Redesigning a minibinder against an ANTAR domain-containing protein

The target was an ANTAR domain-containing protein, with this sequence: MGLIYDDPQLAALTLTRIAAEESEGPSAMTGRMREVIDDLVQRNGAGYLAELVIVLARARFAALNDLARATGNSTAELLDAVEIGALEGLDDDPDV

The binder started out as: MKTKKKKKKYKKKLKKVKKKLKKYGKLFKFLNKFADNLIEAIEKILEQLEKEGGDNDDEIDTLKFALKVLKIWKKIVDIFLEMVNKS

Co-folded model of the target and the binder:
Amino acid sequence: MGLIYDDPQLAALTLTRIAAEESEGPSAMTGRMREVIDDLVQRNGAGYLAELVIVLARARFAALNDLARATGNSTAELLDAVEIGALEGLDDDPDV
Amino acid sequence: MKTKKKKKKYKKKLKKVKKKLKKYGKLFKFLNKFADNLIEAIEKILEQLEKEGGDNDDEIDTLKFALKVLKIWKKIVDIFLEMVNKS
């Protein structure tokens, strides 16, 4: 049982490692991530998925914060820049 | 000075971010794959619960909120991944 703990943070770590394995190398484990998620739901109920979503949002926020620091920006500045560039299709030069 | 000046300023910031984004792009890709699997799982469960009706309202509300959060973050991550590919 790879997820012996029902702790959402430990489960999210395992699922992130599975995503990395499927993305970085040849993987015969297509669908492995869904099998783990289904097993967690069977053991803990559907509400458990909301806890995983919260952990995932925190992990994404942490990654975004690290990117902002690496580029000399605040997280808010980075999000503002992305939002403006994406929402309006504000690429005045589409070929570049 | 208006919208065009603002767009040029933010394009400059995004170019700077793009240089660093290749390092973080793998992590965002992993997290996005995780999110896709959660979206699929939540949507199937919501379909069942809405079909059954009754006293599932709190669970349905919680899962609908979780789904909304996932989809918003997926959209943000897709923009970051697009920036890597657009170079």
């Amino acid at each position: 049982m790879g997820l012996i703990y029902d702790d959402p943070q430990l489960a999210a770590l395992t699922l992130t490692r599975i995503a990395a394995e499927e993305s970085e190398g040849p993987s015969a484990m297509t669908g492995r991530m869904r099998e783990v998620i289904d097993d967690l739901v069977q053991r803990n109920g559907a509400g458990y998925l909301a806890e995983l979503v919260i952990v995932l949002a925190r992990a994404r926020f942490a990654a975004l914060n690290d990117l902002a620091r690496a580029t000399g920006n605040s997280t808010a500045e980075l999000l503002d820049a992305v939002e403006i560039g994406a929402l309006e299709g504000l690429d005045d030069d589409p070929d570049v | 000075m208006k919208t065009k000046k603002k767009k040029k300023k933010y394009k400059k910031k995004l170019k700077k971010v793009k240089k660093k984004l290749k390092k973080y792009g793998k992590l965002f890709k992993f997290l996005n794959k995780f999110a896709d699997n959660l979206i699929e799982a939540i949507e199937k469960i919501l379909e069942q619960l809405e079909k059954e009706g009754g006293d599932n309202d709190d669970e349905i509300d919680t899962l609908k909120f979780a789904l909304k959060v996932l989809k918003i973050w997926k959209k943000i991550v897709d923009i970051f991944l697009e920036m890597v590919n657009k170079s």

Every structure and change in binding described here was predicted, not measured.

The first step changed Ala41 to Asn in the binder's second helix, where the alanine had rested against the target's Arg34. All told, the variant was predicted to bind far more weakly than the starting design, and it was dropped. It could not be placed on the target with confidence, so there were no contacts to explain the loss.

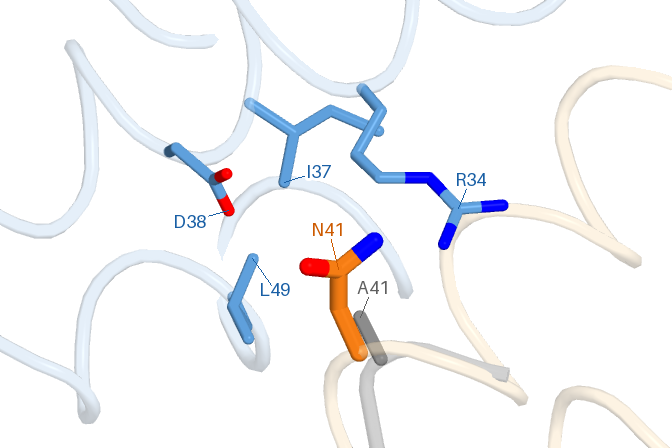
Ala41 to Asn near the target's Arg34, Ile37, Asp38 and Leu49, with the old side chain in gray, the new one in orange and target residues in blue. Throughout, dashed lines are the polar contacts of just the one model drawn; the text counts only contacts that most of the models share.

The next step paired Val17 to Asn with Ala41 to Lys. Val17, in the loop after the binder's first helix, had touched the target's Leu67, Thr71 and Leu78, while Ala41 lay against its Arg34. What the pair did, basically, was boost predicted binding, and this became the running best. Asn17 kept only the target's Thr71, but Lys41 stretched across the target's Ile37, Val41 and Leu49 and made a salt bridge with its Asp38. Lysine's long hydrocarbon stem and positive tip seemed well suited to a greasy patch beside an acid, although this step could not divide the credit between the substitutions.

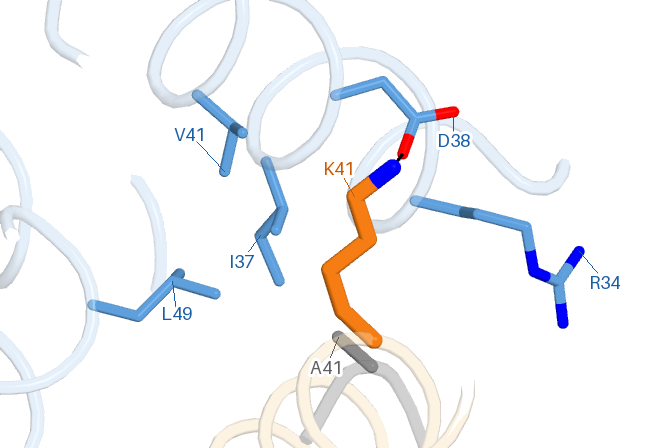
Ala41 to Lys, with the target's Arg34, Ile37, Asp38, Val41 and Leu49.

Then came Asn17 to Ile, at the loop residue that now touched the target's Thr71. Compared with the running best, its predicted binding was judged worse. Ile17 lay against the target's Leu78 instead, and the binder's Lys20 lost a hydrogen bond to the backbone of the target's Ala70. A branched, greasy residue may have suited the turn less well than asparagine, which stayed.

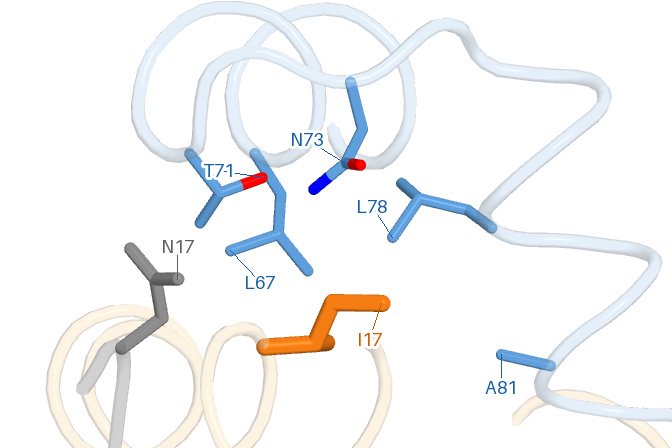
Asn17 to Ile, with the earlier binder overlaid on the new pose, beside the target's Leu67, Thr71 and Leu78.

In the second helix, Phe30 to Glu was tried together with Asn32 to Leu. Phe30 had covered the target's Ala19, Ala20, Ser23 and Glu24, and Asn32 had made a hydrogen bond to its Arg60. With these substitutions, the binder was expected to bind far less avidly, and neither was kept. No reliable complex emerged. The cause might have been the missing ring, the new charge or the loss of a polar partner for the arginine.

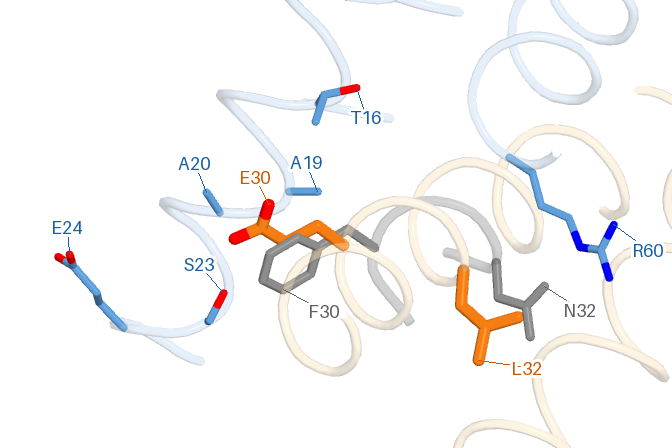
Phe30 to Glu and Asn32 to Leu, with the target's Ala19, Ala20, Ser23, Glu24 and Arg60.

The following step combined Asn17 to Val with Phe34 to Leu. Asn17 had touched the target's Thr71, and Phe34, on the second helix, had sat among its Ala12, Leu15, Met33 and Leu56. All told, this variant bound more weakly in the prediction and was set aside. Val17 added a contact with the target's Leu78, but the hydrogen bond from the binder's Lys20 disappeared again, and Leu34 fell short of the target's Ala12. An underfilled hydrophobic pocket, an altered loop or both could have been responsible.

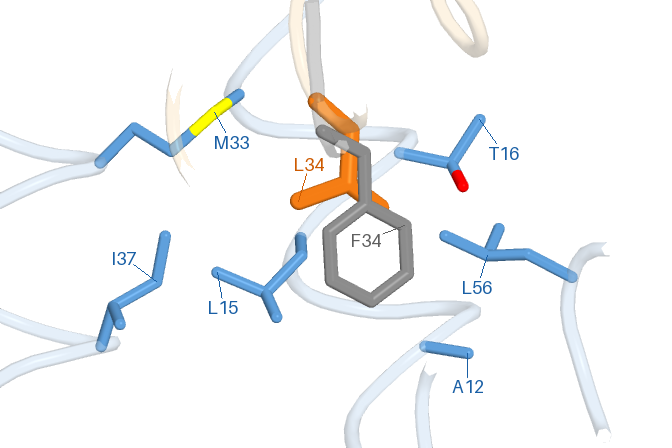
Phe34 to Leu, with the target's Ala12, Leu15, Met33 and Leu56.

Next, Phe30 to Glu was tried alone, removing the ring that lay over the target's Ala19, Ala20, Ser23 and Glu24. What it did, basically, was leave predicted binding about where it was, so the running best stood. Glu30 still touched both alanines, although it sat near the like charge of the target's Glu24. The ring appeared dispensable, which pointed to Asn32 to Leu as the likelier cause of the earlier large loss.

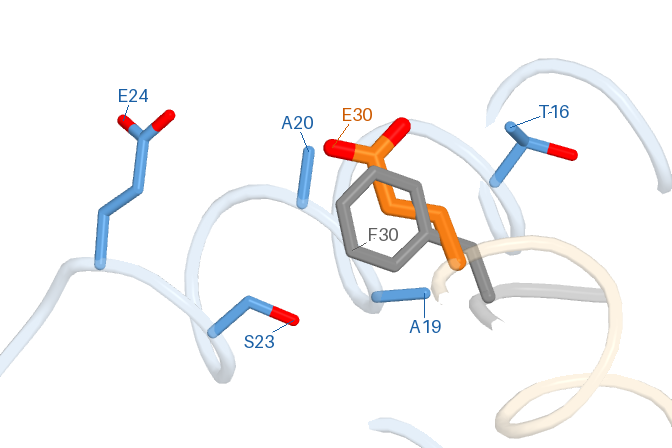
Phe30 to Glu, with the target's Ala19, Ala20, Ser23 and Glu24.

Over on the first helix, Lys6 to Thr replaced a residue that made a salt bridge with the target's Asp80 and leaned on its Ile84. Set against the running best, the variant's computed binding was judged about equivalent, and it was not adopted. Thr6 kept the isoleucine contact and gave up the salt bridge. That bridge was probably worth little, as is often true when water can compete for the charges.

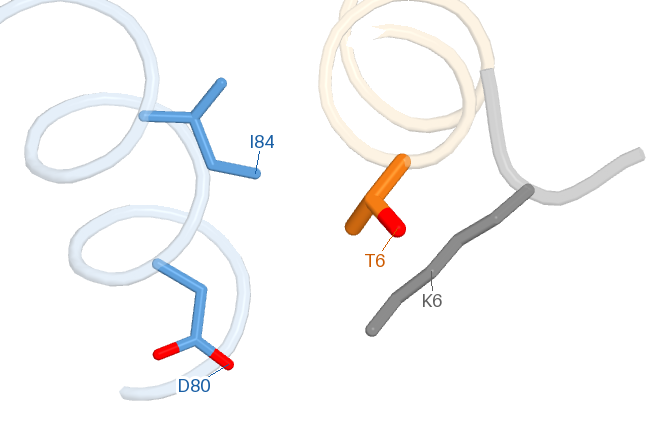
Lys6 to Thr, with the target's Asp80 and Ile84.

On the third helix, Trp73 to Phe changed a ring that lay against the target's Ala57, Arg60 and Phe61. With phenylalanine, the binder was expected to bind less avidly, so tryptophan stayed. Phe73 still met the alanine and arginine, and had a backbone hydrogen bond with the latter, but it no longer reached the target's Phe61. The larger ring was probably needed to span this surface.

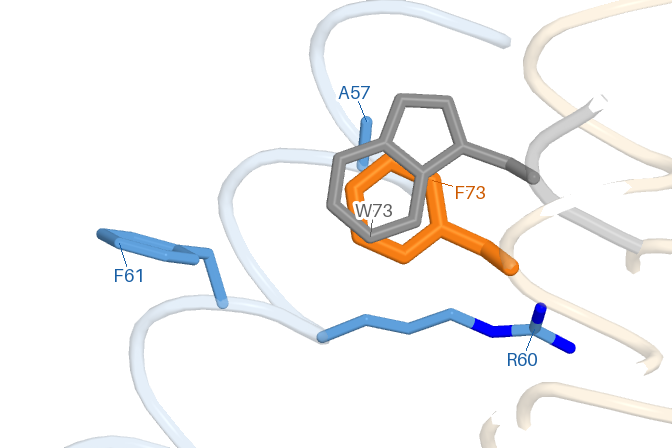
Trp73 to Phe, with the target's Ala57, Arg60 and Phe61.

Tyr24 to Thr then came with Lys74 to Trp. Tyr24, on the second helix, had rested on the target's Asp66 and Leu67, while Lys74, on the third, only grazed its Arg60. All told, the variant was predicted to bind more weakly, and it was discarded. Trp74 settled against the arginine, but Thr24 held only the leucine, and the binder's Ile79 and Met83 both left the target's Val82. The new packing apparently did not repay these losses, though neither substitution could be blamed alone.

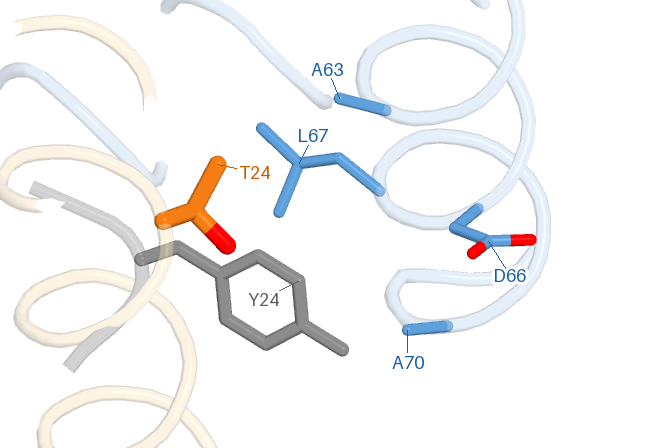
Tyr24 to Thr, with the target's Ala63, Asp66, Leu67 and Ala70.

Lys6 to Thr returned, this time alongside Asn32 to Tyr. Lys6 had engaged the target's Asp80 and Ile84, and Asn32 had its hydrogen bond to the target's Arg60. What this pair did, basically, was reduce predicted binding sharply, and it went no further. The binder could not be positioned reliably. Since Thr6 alone had been tolerated, suspicion fell on Tyr32. Both replacements of Asn32 had now accompanied a large loss, suggesting that its small amide gave the arginine a partner that bulkier side chains could not replace.

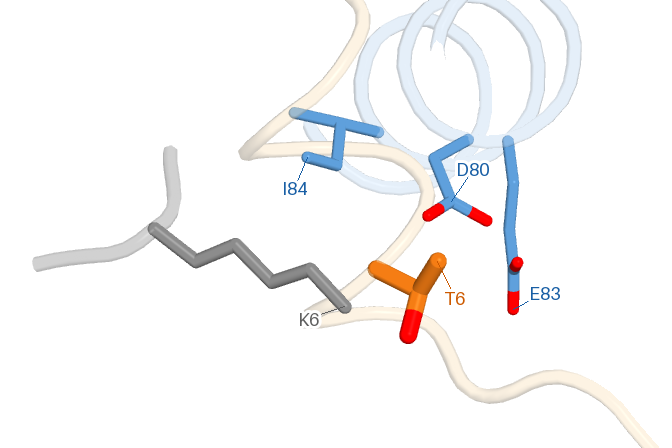
Lys6 to Thr, with the variant overlaid on the earlier design's pose, beside the target's Asp80, Glu83 and Ile84.

Another step joined Lys33 to Glu, on the second helix, with Leu70 to Met, on the third. Lys33 had touched the target's Ala19 and formed a salt bridge with its Glu22, and Leu70 had touched its Val53. Weighed against the running best, the variant's modelled binding was judged worse, and both were dropped. Met70 kept the valine contact and also reached the target's Leu56, while Glu33 put a negative charge beside the target's Glu22. Repulsion was a plausible cause, though the methionine might have contributed.

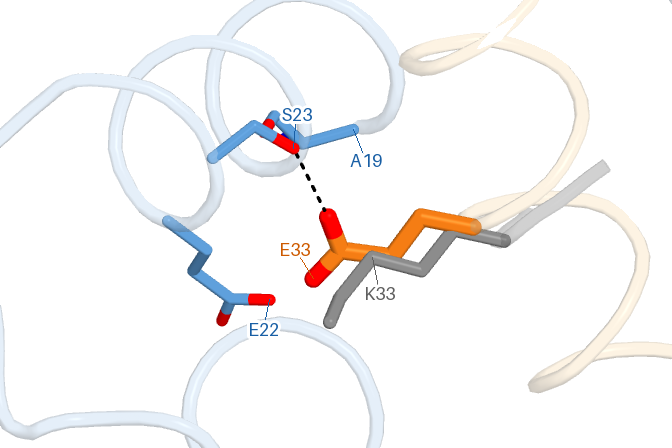
Lys33 to Glu, with the target's Ala19, Glu22 and Ser23.

Within the third helix, Ala66 to Asp was combined with Leu70 to Val. Both original residues had touched the target's Val53, and Ala66 also met its Ala50. With this pair, the binder was expected to hold on less avidly, so the running best remained. Val70 still reached the target's Val53, but Asp66 did not, and the binder's Leu63 came away from the target's Ala46. Pressing a charge against a nonpolar surface was probably costly, although the effect of the shorter valine could not be separated out.

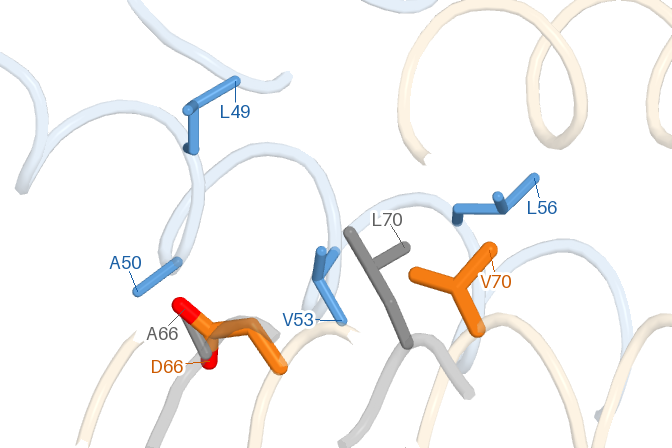
Ala66 to Asp and Leu70 to Val, with the target's Leu49, Ala50, Val53 and Leu56.

Lys33 to His revisited the residue that touched the target's Ala19 and paired with its Glu22. All told, the variant was predicted to bind much as before, and lysine was retained. His33 traded the salt bridge for a hydrogen bond to the same glutamate and also touched the target's Met33. A polar partner therefore seemed enough here, provided it was not negatively charged.

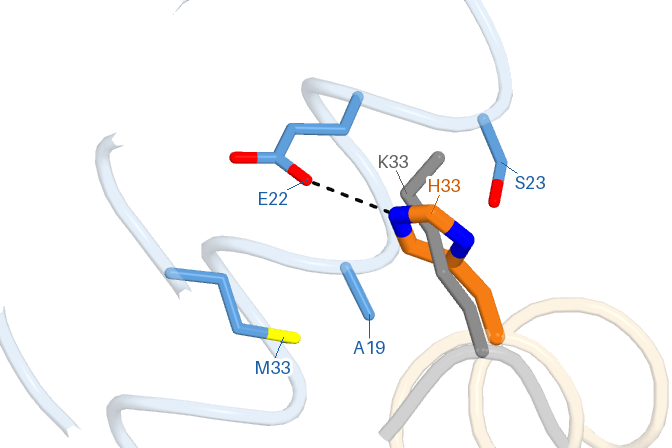
Lys33 to His, with the target's Ala19, Glu22, Ser23 and Met33.

Lys41 to Glu reversed the charge of the residue that lay across the target's Ile37, Val41 and Leu49 and paired with its Asp38. What the reversal did, basically, was reduce computed binding, so Lys41 stayed. Glu41 rested only on the isoleucine and faced the aspartate with a like charge. This supported the idea that lysine offered a useful combination of reach and positive charge, which alanine, asparagine and glutamate all lacked.

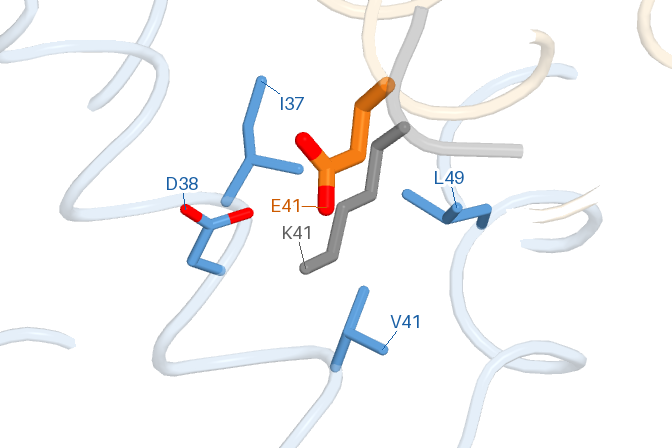
Lys41 to Glu, with the target's Ile37, Asp38, Val41 and Leu49.

Lys7 to Tyr was then tried with Phe30 to Asn. Lys7, on the first helix, had touched the target's Ile84 and Glu88, and Phe30 had covered its Ala19, Ala20, Ser23 and Glu24. Beside the running best, the variant's predicted binding was judged about the same, and it was not carried forward. Tyr7 kept only the isoleucine, while Asn30 kept the alanines and made a hydrogen bond to the serine. Binder position 30 again looked tolerant, though opposing effects might have cancelled.

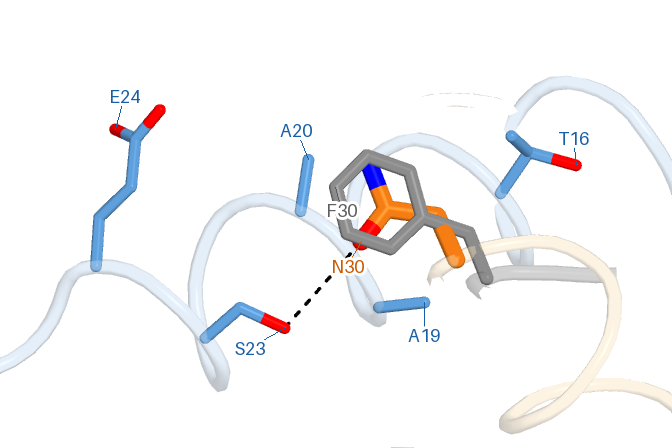
Phe30 to Asn, with the target's Ala19, Ala20, Ser23 and Glu24.

Leu31 to Gln changed a second-helix residue that lay against the target's Leu56 and Arg60 and had a backbone hydrogen bond with that arginine. With glutamine, the binder was expected to bind far more avidly, and this became the running best. Gln31 touched the same residues, without the hydrogen bond. Farther off, the binder's Lys13 gained the target's Asn73, and the binder's Leu14 gained the target's Leu67 and Thr71, while the binder's Asn17 and Met83 lost contacts and its Lys20 lost a hydrogen bond. The local contacts did not explain so large a gain, though the binder may have settled differently as a whole.

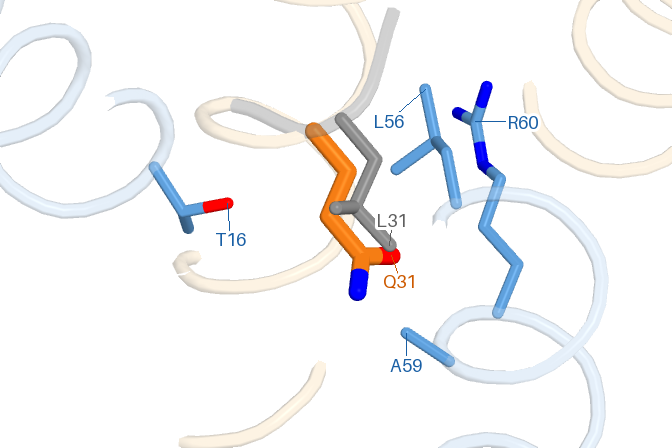
Leu31 to Gln, with the target's Thr16, Leu56, Ala59 and Arg60.

The best design overall carried Val17 to Asn, Leu31 to Gln and Ala41 to Lys, and was predicted to bind far better than the starting design, in a confidently modelled complex. Its sequence was: MKTKKKKKKYKKKLKKNKKKLKKYGKLFKFQNKFADNLIEKIEKILEQLEKEGGDNDDEIDTLKFALKVLKIWKKIVDIFLEMVNKS

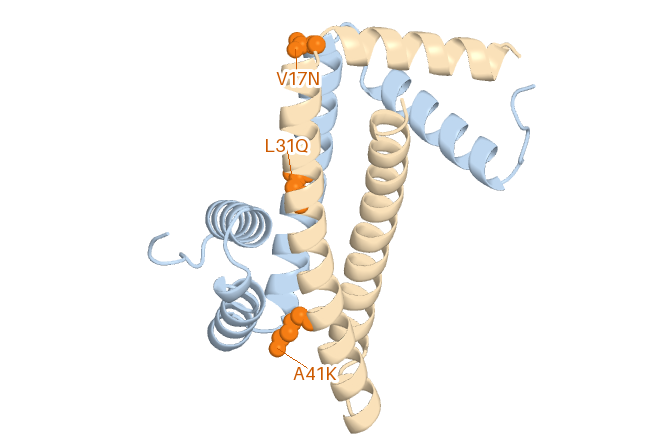
The whole final complex, with the target in pale blue, the binder in pale orange and the side chains that differ from the start as orange spheres.

So what did this target want from a binder? The predictions favored a long, positive side chain at binder position 41, crossing a hydrophobic patch to reach the target's Asp38. Around the target's Arg60, they favored the binder's Gln31, a small hydrogen-bonding Asn32 and the broad ring of Trp73. In the binder's loop, they preferred Asn17 to a branched hydrophobic residue. Less certainly, because the evidence came from paired substitutions, they favored keeping the binder's aromatic Tyr24 and Phe34 and its nonpolar Ala66 and Leu70.

Binder positions 6 and 30, and perhaps 7, left room for variation, and position 33 accepted either lysine or histidine. The predictions argued against smaller side chains at binder positions 24, 34 and 73, bulky replacements for the binder's Asn32, and acidic residues facing the target's Asp38, its Glu22 or its nonpolar surface around Ala50 and Val53.